Mutational analysis of a nanobody modelled against a VapC family toxin

The starting design was a nanobody of 121 residues that sat against its target, a VapC family toxin from a type II toxin-antitoxin system of Pseudomonadota, mainly through its CDR2 and CDR3 loops. All structures described here were computed, and the effect of each change on binding was estimated from those models, not measured. Residues are numbered sequentially along each chain, without an antibody numbering scheme.

Target sequence: MIVLDTHALLWWVNGDSQLSQSALETIEHELLADDGEILISAISAWEIALLVEKERLTLSMAIDDWLDTVEEIEGVRIVAVDAATAVESTRLPESSTKTRQIG

Starting nanobody sequence: QVQLQESGGGLVQPGGSLRLSCAASGRISSDSAASWFRQAPGKEREFVAVAGRFFSRPFYADSVQGRFTVSRDDAKNTVYLQMNSLKPEDTAVYYCAIAPGFKRPSNPDYWGQGTQVTVSA

The predicted pose of the binder on its target:
Amino acid sequence: MIVLDTHALLWWVNGDSQLSQSALETIEHELLADDGEILISAISAWEIALLVEKERLTLSMAIDDWLDTVEEIEGVRIVAVDAATAVESTRLPESSTKTRQIG
Amino acid sequence: QVQLQESGGGLVQPGGSLRLSCAASGRISSDSAASWFRQAPGKEREFVAVAGRFFSRPFYADSVQGRFTVSRDDAKNTVYLQMNSLKPEDTAVYYCAIAPGFKRPSNPDYWGQGTQVTVSA
């Protein structure tokens, strides 16, 4: 299971070359596994919607349709990941590879 | 129901090139994953490449990255695999596969019959 930040999500879904080859490999290897999951914070969805509203970001479709498409990708979930998860990650300096699912 | 037929396999020397084609009997939707897998004798089928899934870039297995190029021509209902710098380890039956919708590329619904590629010194 991996978590995408806002830029990684945007670049991955849109096929943008700003996504590094290493990041692309990590994402696609996760989805090759039958039980692989890509988690996306609802904060990231909100950030993209805000950028579109402010005309700082242009998508190939309406924002609602774009988000619906993302949610249809098998193995991708948008989650209400909160600050407790982010704080917990920073409090484990020796174990920064852990990922915590809020559920 | 989509039927898939691969062609372009054959015998080639190391360092050589081949281009595989996969003809589909029907329209390949732009949101479908069009991919290539291969199976060497006595081994499990393994992923090779995927083209045109979602909005994302083509993706390749590590063993073929930089040597193989996958592409699709939706007007011709055809998927291609350009294979360069071939090695004996690339010897396998190559399968074309389609996963309609946004399904995982690891679990295609439709498979071709396969085409043999042999790379021998």

In CDR2, Phe54 rested on the target's Ile73 and Phe55 on its Val13 and Asn14, while Arg53 formed a salt bridge with its Glu28. Arg57 lay across the target's Gly15 and Leu24, and Phe59 covered a helical face made of Leu24, Glu25, Glu28 and His29. In CDR3, Phe102 lay against the target's Thr69, Glu72 and Ile73, and Arg104 reached into the loop around its Asp34. The binder's Pro105, Ser106 and framework Phe47 gathered around the target's Leu32.

The first round introduced Asp31Asn/Phe55Gly/Asn107Ser, and predicted binding was weaker than for the starting design. The variant could not be placed reliably on the target. The binder's Asp31 and Asn107 had made no lasting contact, whereas Phe55 had covered the target's Val13 and Asn14 and formed a main-chain hydrogen bond with its Gly15. Glycine removes the ring and loosens the backbone, which makes it the likeliest cause, although the mutations were not separated.

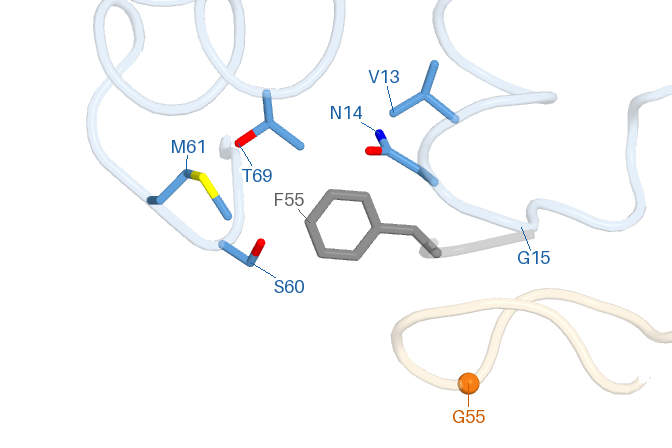
Phe55Gly, laid onto the earlier pose near the target's Val13, Asn14 and Gly15, with the old side chain in gray, the new one in orange and target residues in blue. These views use one predicted model apiece and draw its polar contacts as dashes; a bond that most other predictions lack is treated as absent in the text.

Round two, Arg57Lys/Phe102Met, also weakened predicted binding and left the pose uncertain. Arg57 had donated a hydrogen bond to the backbone of the target's Leu19, and lysine keeps the charge but lacks the flat guanidinium group. Methionine replaced the ring lying on the target's Thr69, Glu72 and Ile73 with a flexible nonpolar chain. Either change could have been responsible.

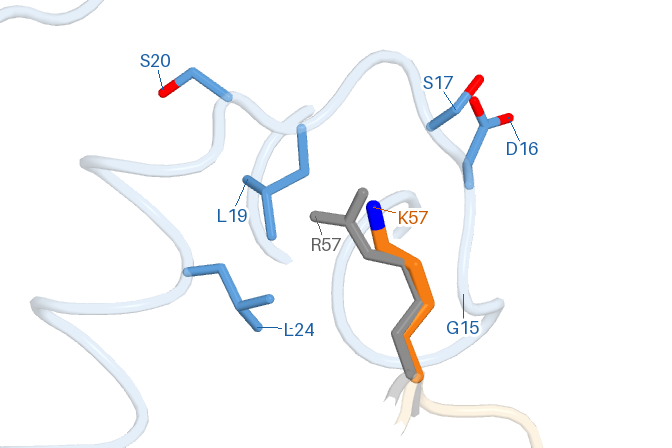
Arg57Lys beside the target's Gly15, Leu19 and Leu24.

With Phe102Leu/Arg104Asn in round three, predicted binding was again weaker, and no dependable pose emerged. Arg104 had hydrogen-bonded to the backbone of the target's Ala33, Asp34 and Gly36 and had lain against its Asp34 and Glu74. Asparagine is uncharged and probably too short to span that loop, while leucine offers the target's Ile73 less surface than phenylalanine does.

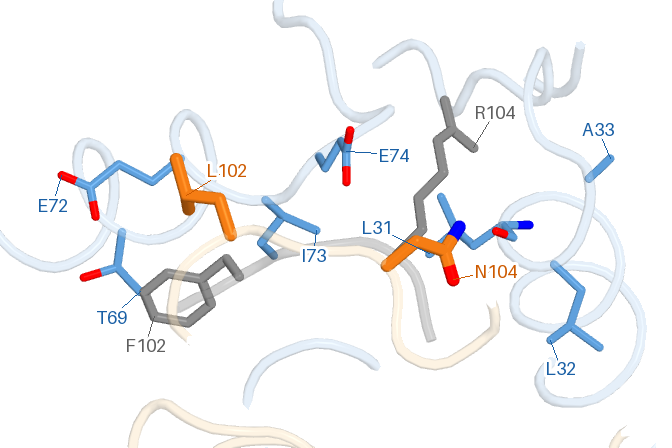
Phe102Leu and Arg104Asn, laid onto the earlier pose near the target's Leu32, Ala33, Ile73 and Glu74.

Round four tested Arg104Asn alone and gave weaker predicted binding. As the pose was again uncertain, this mutation was enough to account for the preceding result. In the starting design, the long cationic side chain seems to have tethered CDR3 to an acidic part of the target.

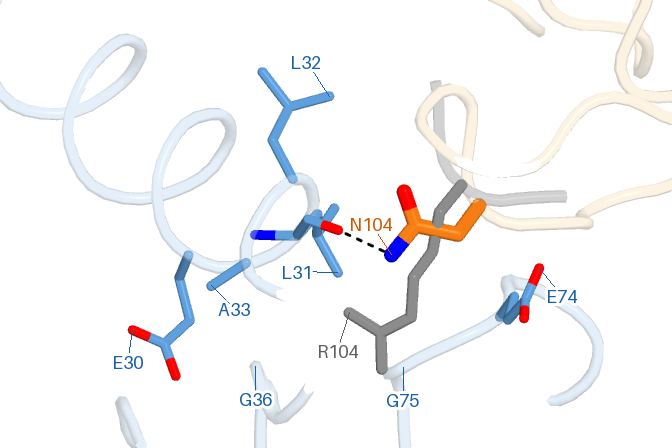
Arg104Asn near the target's Leu31, Ala33, Gly36 and Glu74.

Arg57Lys by itself, in round five, weakened predicted binding and yielded no trustworthy placement. A positive charge was evidently insufficient, suggesting that arginine's reach or hydrogen-bonding geometry mattered near the target's Leu19. The result also meant that round two could not be held against Phe102Met.

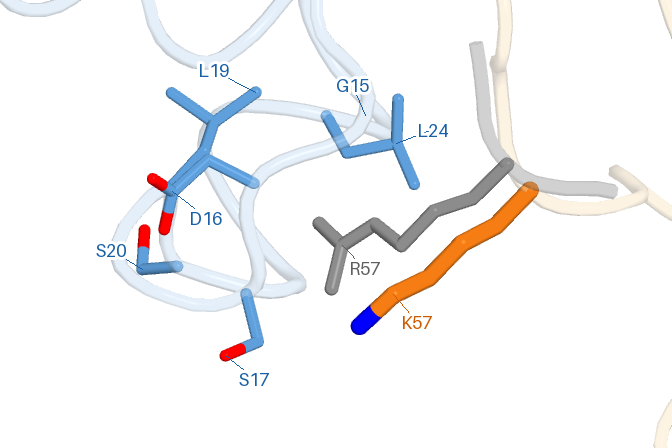
Arg57Lys against the target's loop from Gly15 to Ser20, with its Leu24 nearby.

In round six, Phe54Ile/Lys103Ala/Arg104Val led to weaker predicted binding, with no settled pose. Lys103 had only grazed the target's Glu74. The other mutations took an aromatic ring off the target's Ile73 and replaced the arginine at its Asp34 loop with a side chain unable to form hydrogen bonds, and both were plausible sources of the loss.

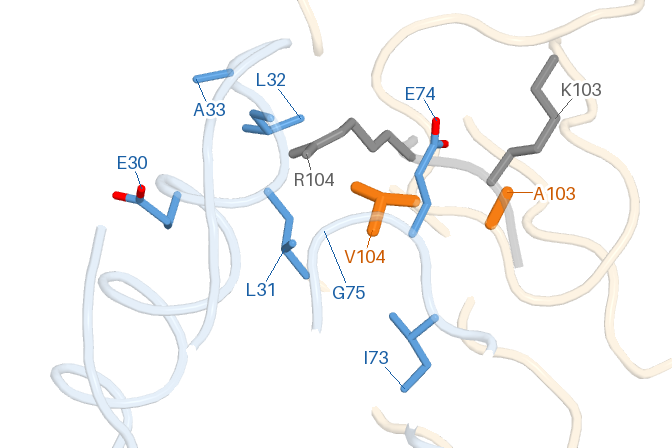
Lys103Ala and Arg104Val, laid onto the earlier pose near the target's Leu32, Ala33 and Glu74.

Predicted binding was weaker for Arg57Met in round seven, and the complex could not be modelled with confidence. Methionine resembles the nonpolar stem of arginine but cannot donate a hydrogen bond to the target's Leu19. Since neither charge nor a long greasy chain had sufficed, the guanidinium group appeared to be the important feature.

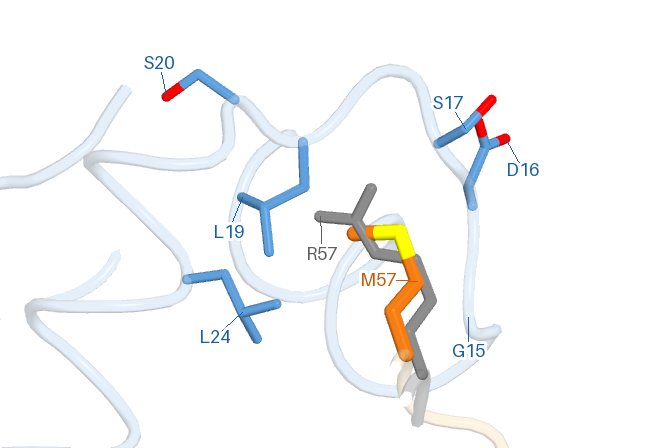
Arg57Met near the target's Gly15, Leu19 and Leu24.

Round eight combined Arg57Ile/Arg104Glu, which weakened predicted binding and left the nanobody without a clear placement. Both arginines had donated hydrogen bonds to the target's backbone, which neither new side chain would be expected to do. Glutamate also put a negative charge where it would probably be repelled by the target's Asp34 and Glu74. The starting design remained the best design so far.

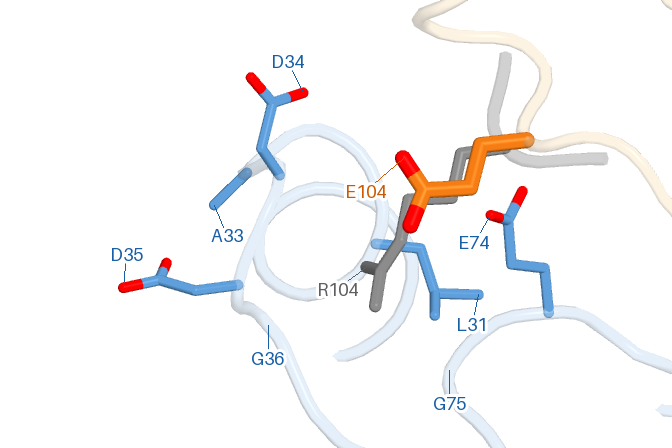
Arg104Glu, laid onto the earlier pose near the target's Asp34, Asp35 and Glu74.

Round nine introduced Gly52Arg/Arg104Asn/Ser106Tyr, and predicted binding became stronger. Gly52 had made no regular contact, but Arg52 formed a salt bridge with the target's Glu28, taking over from the binder's Arg53. Ser106 had touched the target's Leu32 and bonded to its backbone, whereas the larger Tyr106 covered both Leu31 and Leu32 and hydrogen-bonded to Glu28. Asn104 gave up the target's Asp34 loop, bonded to the backbone of its Leu31 and kept the contact with its Glu74.

The neighbouring residues shifted as well. The binder's Ser56 gained hydrogen bonds to the target's Trp12 and Val13, Phe55 lost its bond to the target's Gly15, and Pro105 left the target's Leu32. Because Arg104Asn had been unfavorable alone, its companions presumably compensated for it or created a pose that suited it. All three mutations were carried forward in the best design so far.

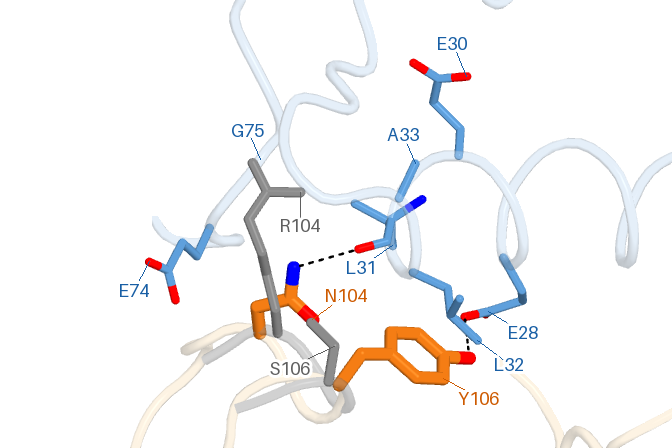
Arg104Asn and Ser106Tyr beside the target's Glu28, Leu31, Leu32 and Glu74.

In round ten, Phe55Arg/Phe59Thr made predicted binding much weaker, and no reliable pose was found. Phe55 had by then settled on the target's Trp12, Val13 and Ile73, a hydrophobic patch poorly suited to a charged side chain. Threonine was probably too small to cover the target's helix from Leu24 to His29 as Phe59 had. The shares of the two mutations could not be distinguished.

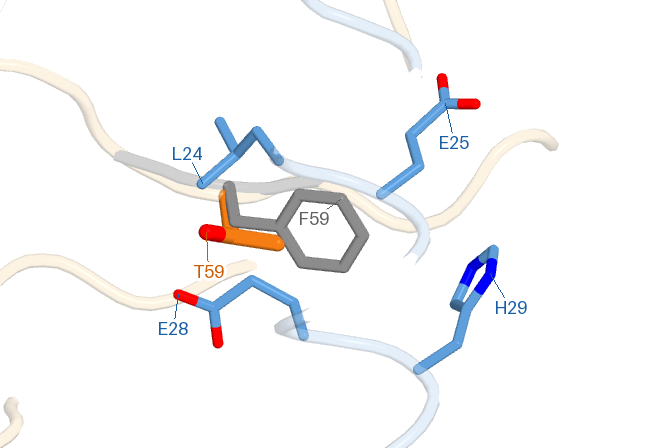
Phe59Thr, laid onto the earlier pose against the target's Leu24, Glu25, Glu28 and His29.

Phe55Val/Tyr106Trp followed in round eleven and gave weaker predicted binding. Val55 still touched the target's Trp12 but no longer reached its Val13 or Ile73. Trp106 stayed on the target's Leu32 but lacked tyrosine's contact with Leu31 and hydrogen bond to Glu28. The binder's Ser56 also lost bonds to the target's Trp12 and Glu28. Phe54 gained contacts with the target's Val13, Trp66 and Val70, apparently too little to offset these losses.

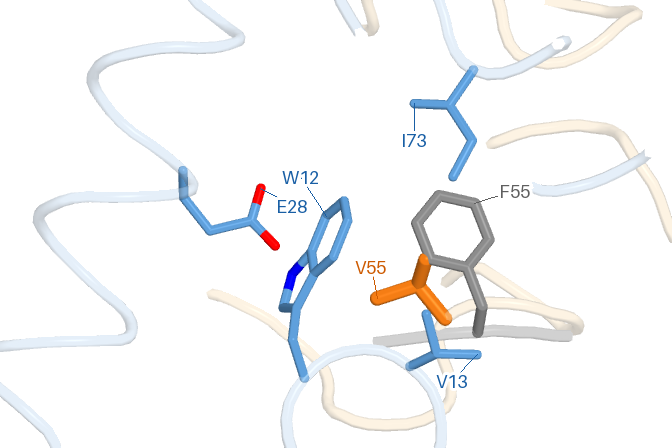
Phe55Val near the target's Trp12, Val13 and Ile73.

The single mutation Asn107Arg strengthened predicted binding in round twelve. Asn107 had formed no persistent contact, but arginine reached the backbone of the target's Leu31, Leu32 and Ala33 and hydrogen-bonded to it. Carbonyl groups at the end of a helix are good partners for a guanidinium group, and the new residue may have restored some of the grip that Arg104 once had nearby. This variant became the best design so far.

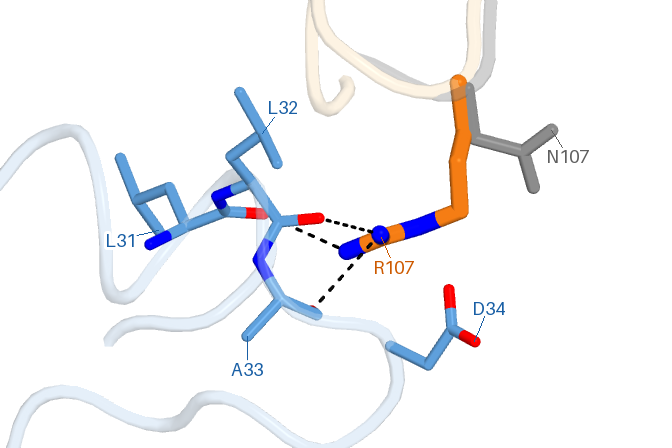
Asn107Arg beside the target's Leu31, Leu32, Ala33 and Asp34.

Round thirteen brought Phe55Tyr/Phe59Asn/Phe102Arg, for which predicted binding was far weaker and the pose uncertain. Tyrosine added a hydroxyl at the target's Trp12 patch, asparagine removed the ring from its Leu24 helix, and arginine placed a charge by its Ile73. Making three nonpolar contact residues more polar probably cost too much hydrophobic burial, even with the target's Glu72 available as a partner for the arginine.

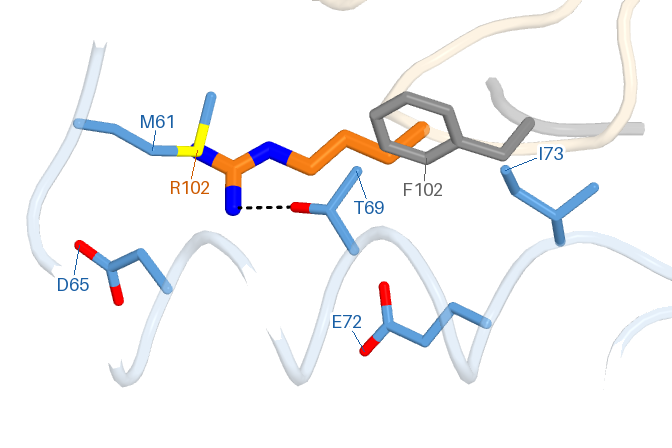
Phe102Arg near the target's Thr69, Glu72 and Ile73.

Phe54Trp, in round fourteen, left predicted binding essentially unchanged. Phe54 had been resting on the target's Thr69, and the larger indole also reached its Val13 and Met61. The site evidently had room for a bigger ring, but the contacts do not explain why the added surface brought no gain. Phenylalanine was retained.

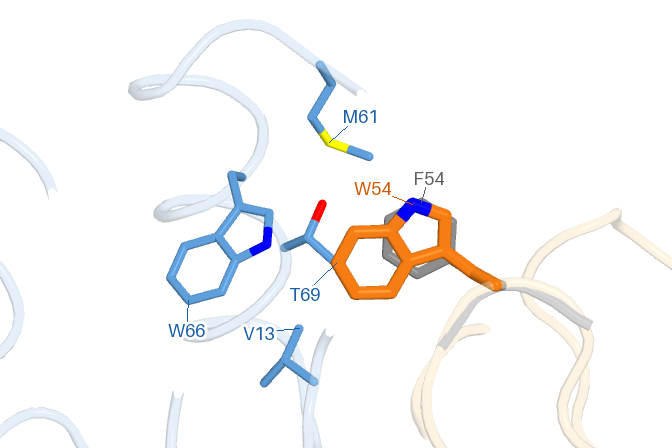
Phe54Trp among the target's Val13, Met61, Trp66 and Thr69.

Predicted binding was much weaker with Phe55Thr/Asn104Leu in round fifteen, and the variant had no well-defined pose. Threonine offered a small polar group to the target's Trp12, Val13 and Ile73, while leucine could not reproduce asparagine's side-chain hydrogen bond to the backbone of its Leu31. Each site had plausibly been given chemistry that suited it less well.

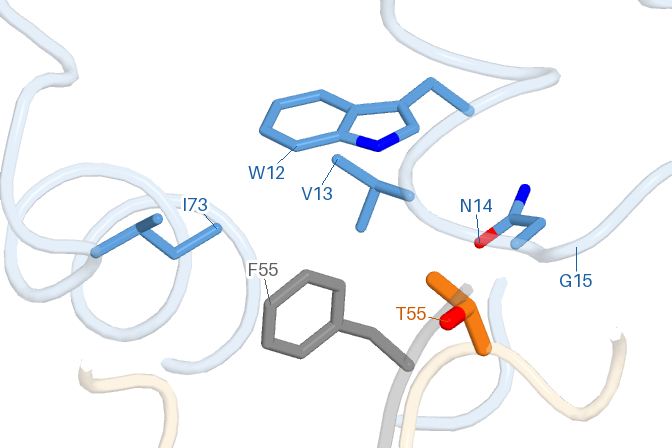
Phe55Thr near the target's Trp12, Val13 and Ile73.

Round sixteen, Arg57Thr/Phe59Ser, greatly weakened predicted binding and again prevented a reliable placement. Arg57 had been bonding to the backbone of the target's Asp16 and Leu19, and both it and Phe59 had lain on the target's Leu24. Two short hydroxyl side chains would probably leave that surface uncovered and the loop out of reach.

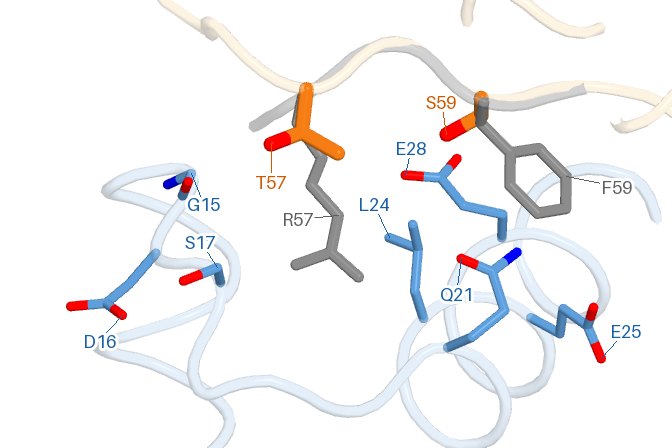
Arg57Thr and Phe59Ser, laid onto the earlier pose near the target's Asp16, Leu24, Glu25 and Glu28.

In round seventeen, Phe54Thr alone made predicted binding far weaker. Threonine lost the contact with the target's Thr69 and only brushed its Val13 and Asn14, and the binder's Ser56 lost hydrogen bonds to the target's Trp12 and Val13. Together with the tolerance of tryptophan, this suggested that a large ring at position 54 helped hold the surrounding part of CDR2 in place.

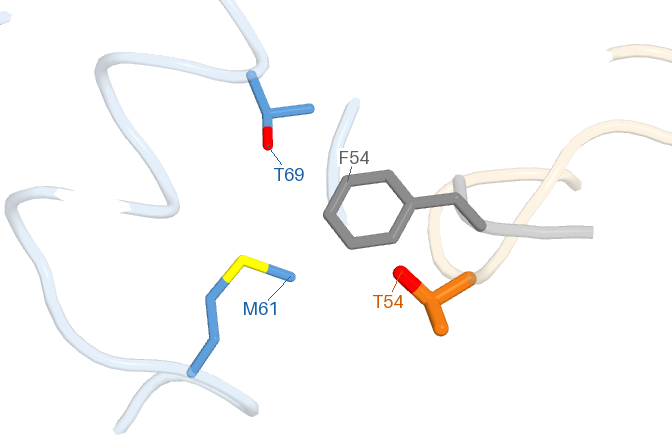
Phe54Thr near the target's Met61 and Thr69.

Round eighteen introduced Phe102Met/Tyr106Met, and predicted binding became much stronger. Met102 kept phenylalanine's contacts with the target's Thr69, Glu72 and Ile73 and its main-chain bond to Glu74. Met106 stayed on the target's Leu32 but gave up Leu31 and the hydrogen bond to Glu28. Elsewhere, Phe54 gained the target's Val13 and Trp66, Phe47 left its Leu32, Ser56 lost its bonds to Trp12, and the binder's Asp31 approached the like-charged Glu72 of the target. The flexible methionines may have let the loops seat more closely, but the contacts do not account for the size of the gain, and neither mutation could be credited alone.

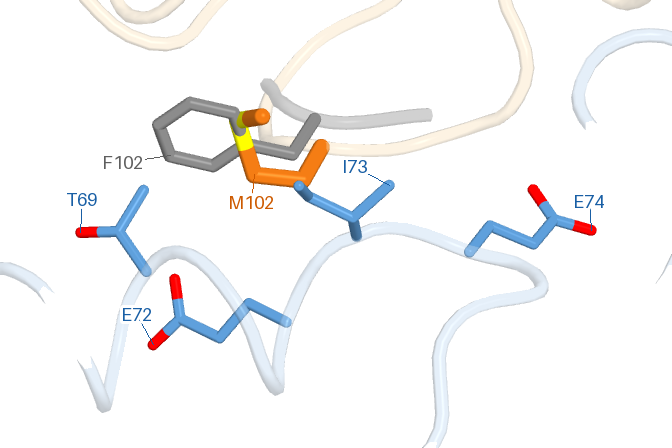
Phe102Met against the target's Thr69, Glu72, Ile73 and Glu74.

That variant was the best design overall. It carried Gly52Arg/Phe102Met/Arg104Asn/Ser106Met/Asn107Arg relative to the start, its modelled interface was confident, and its predicted binding was much stronger than that of the starting design.

Final nanobody sequence: QVQLQESGGGLVQPGGSLRLSCAASGRISSDSAASWFRQAPGKEREFVAVARRFFSRPFYADSVQGRFTVSRDDAKNTVYLQMNSLKPEDTAVYYCAIAPGMKNPMRPDYWGQGTQVTVSA

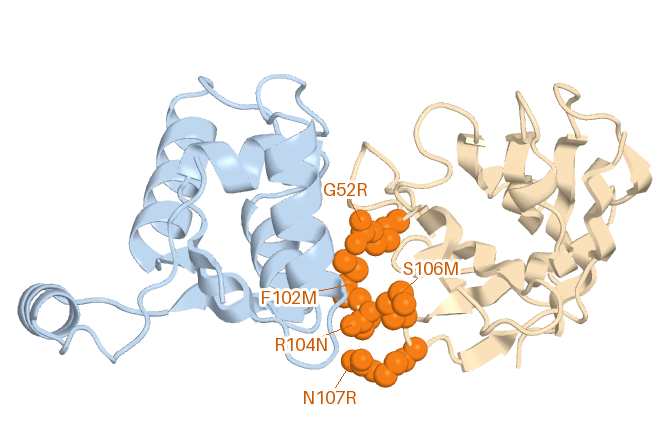
The whole final complex, with the target in pale blue, the binder in pale orange and the side chains that differ from the start as orange spheres.

Taken together, the predictions favored a binder that covered the target's hydrophobic surface with large nonpolar side chains and met its acidic residues with arginine. Position 54 called for an aromatic ring, which in the final model lay among the target's Val13, Met61, Trp66, Thr69, Val70 and Ile73. Phe55 covered the target's Trp12 patch and Phe59 its helix from Leu24 to Leu32, and every variant altering either had weaker predicted binding, although neither was changed alone. Methionines at 102 and 106 together suited the surfaces at the target's Ile73 and Leu32.

Among polar residues, the final model paired Arg52 with the target's Glu28 and Arg107 with its Asp34 and Glu74, while Ser56 and Asn104 bonded to its backbone. Arginine was preferred at 57, even over lysine, though it finally touched only the target's Gly15. The predictions argued against small or polar replacements for the CDR2 phenylalanines, and against removing Arg104 without compensating changes. The binder's Asp31 and Asp62 remained near the target's Glu72 and Glu25, and whether relieving those like-charge pairs would help was left unresolved.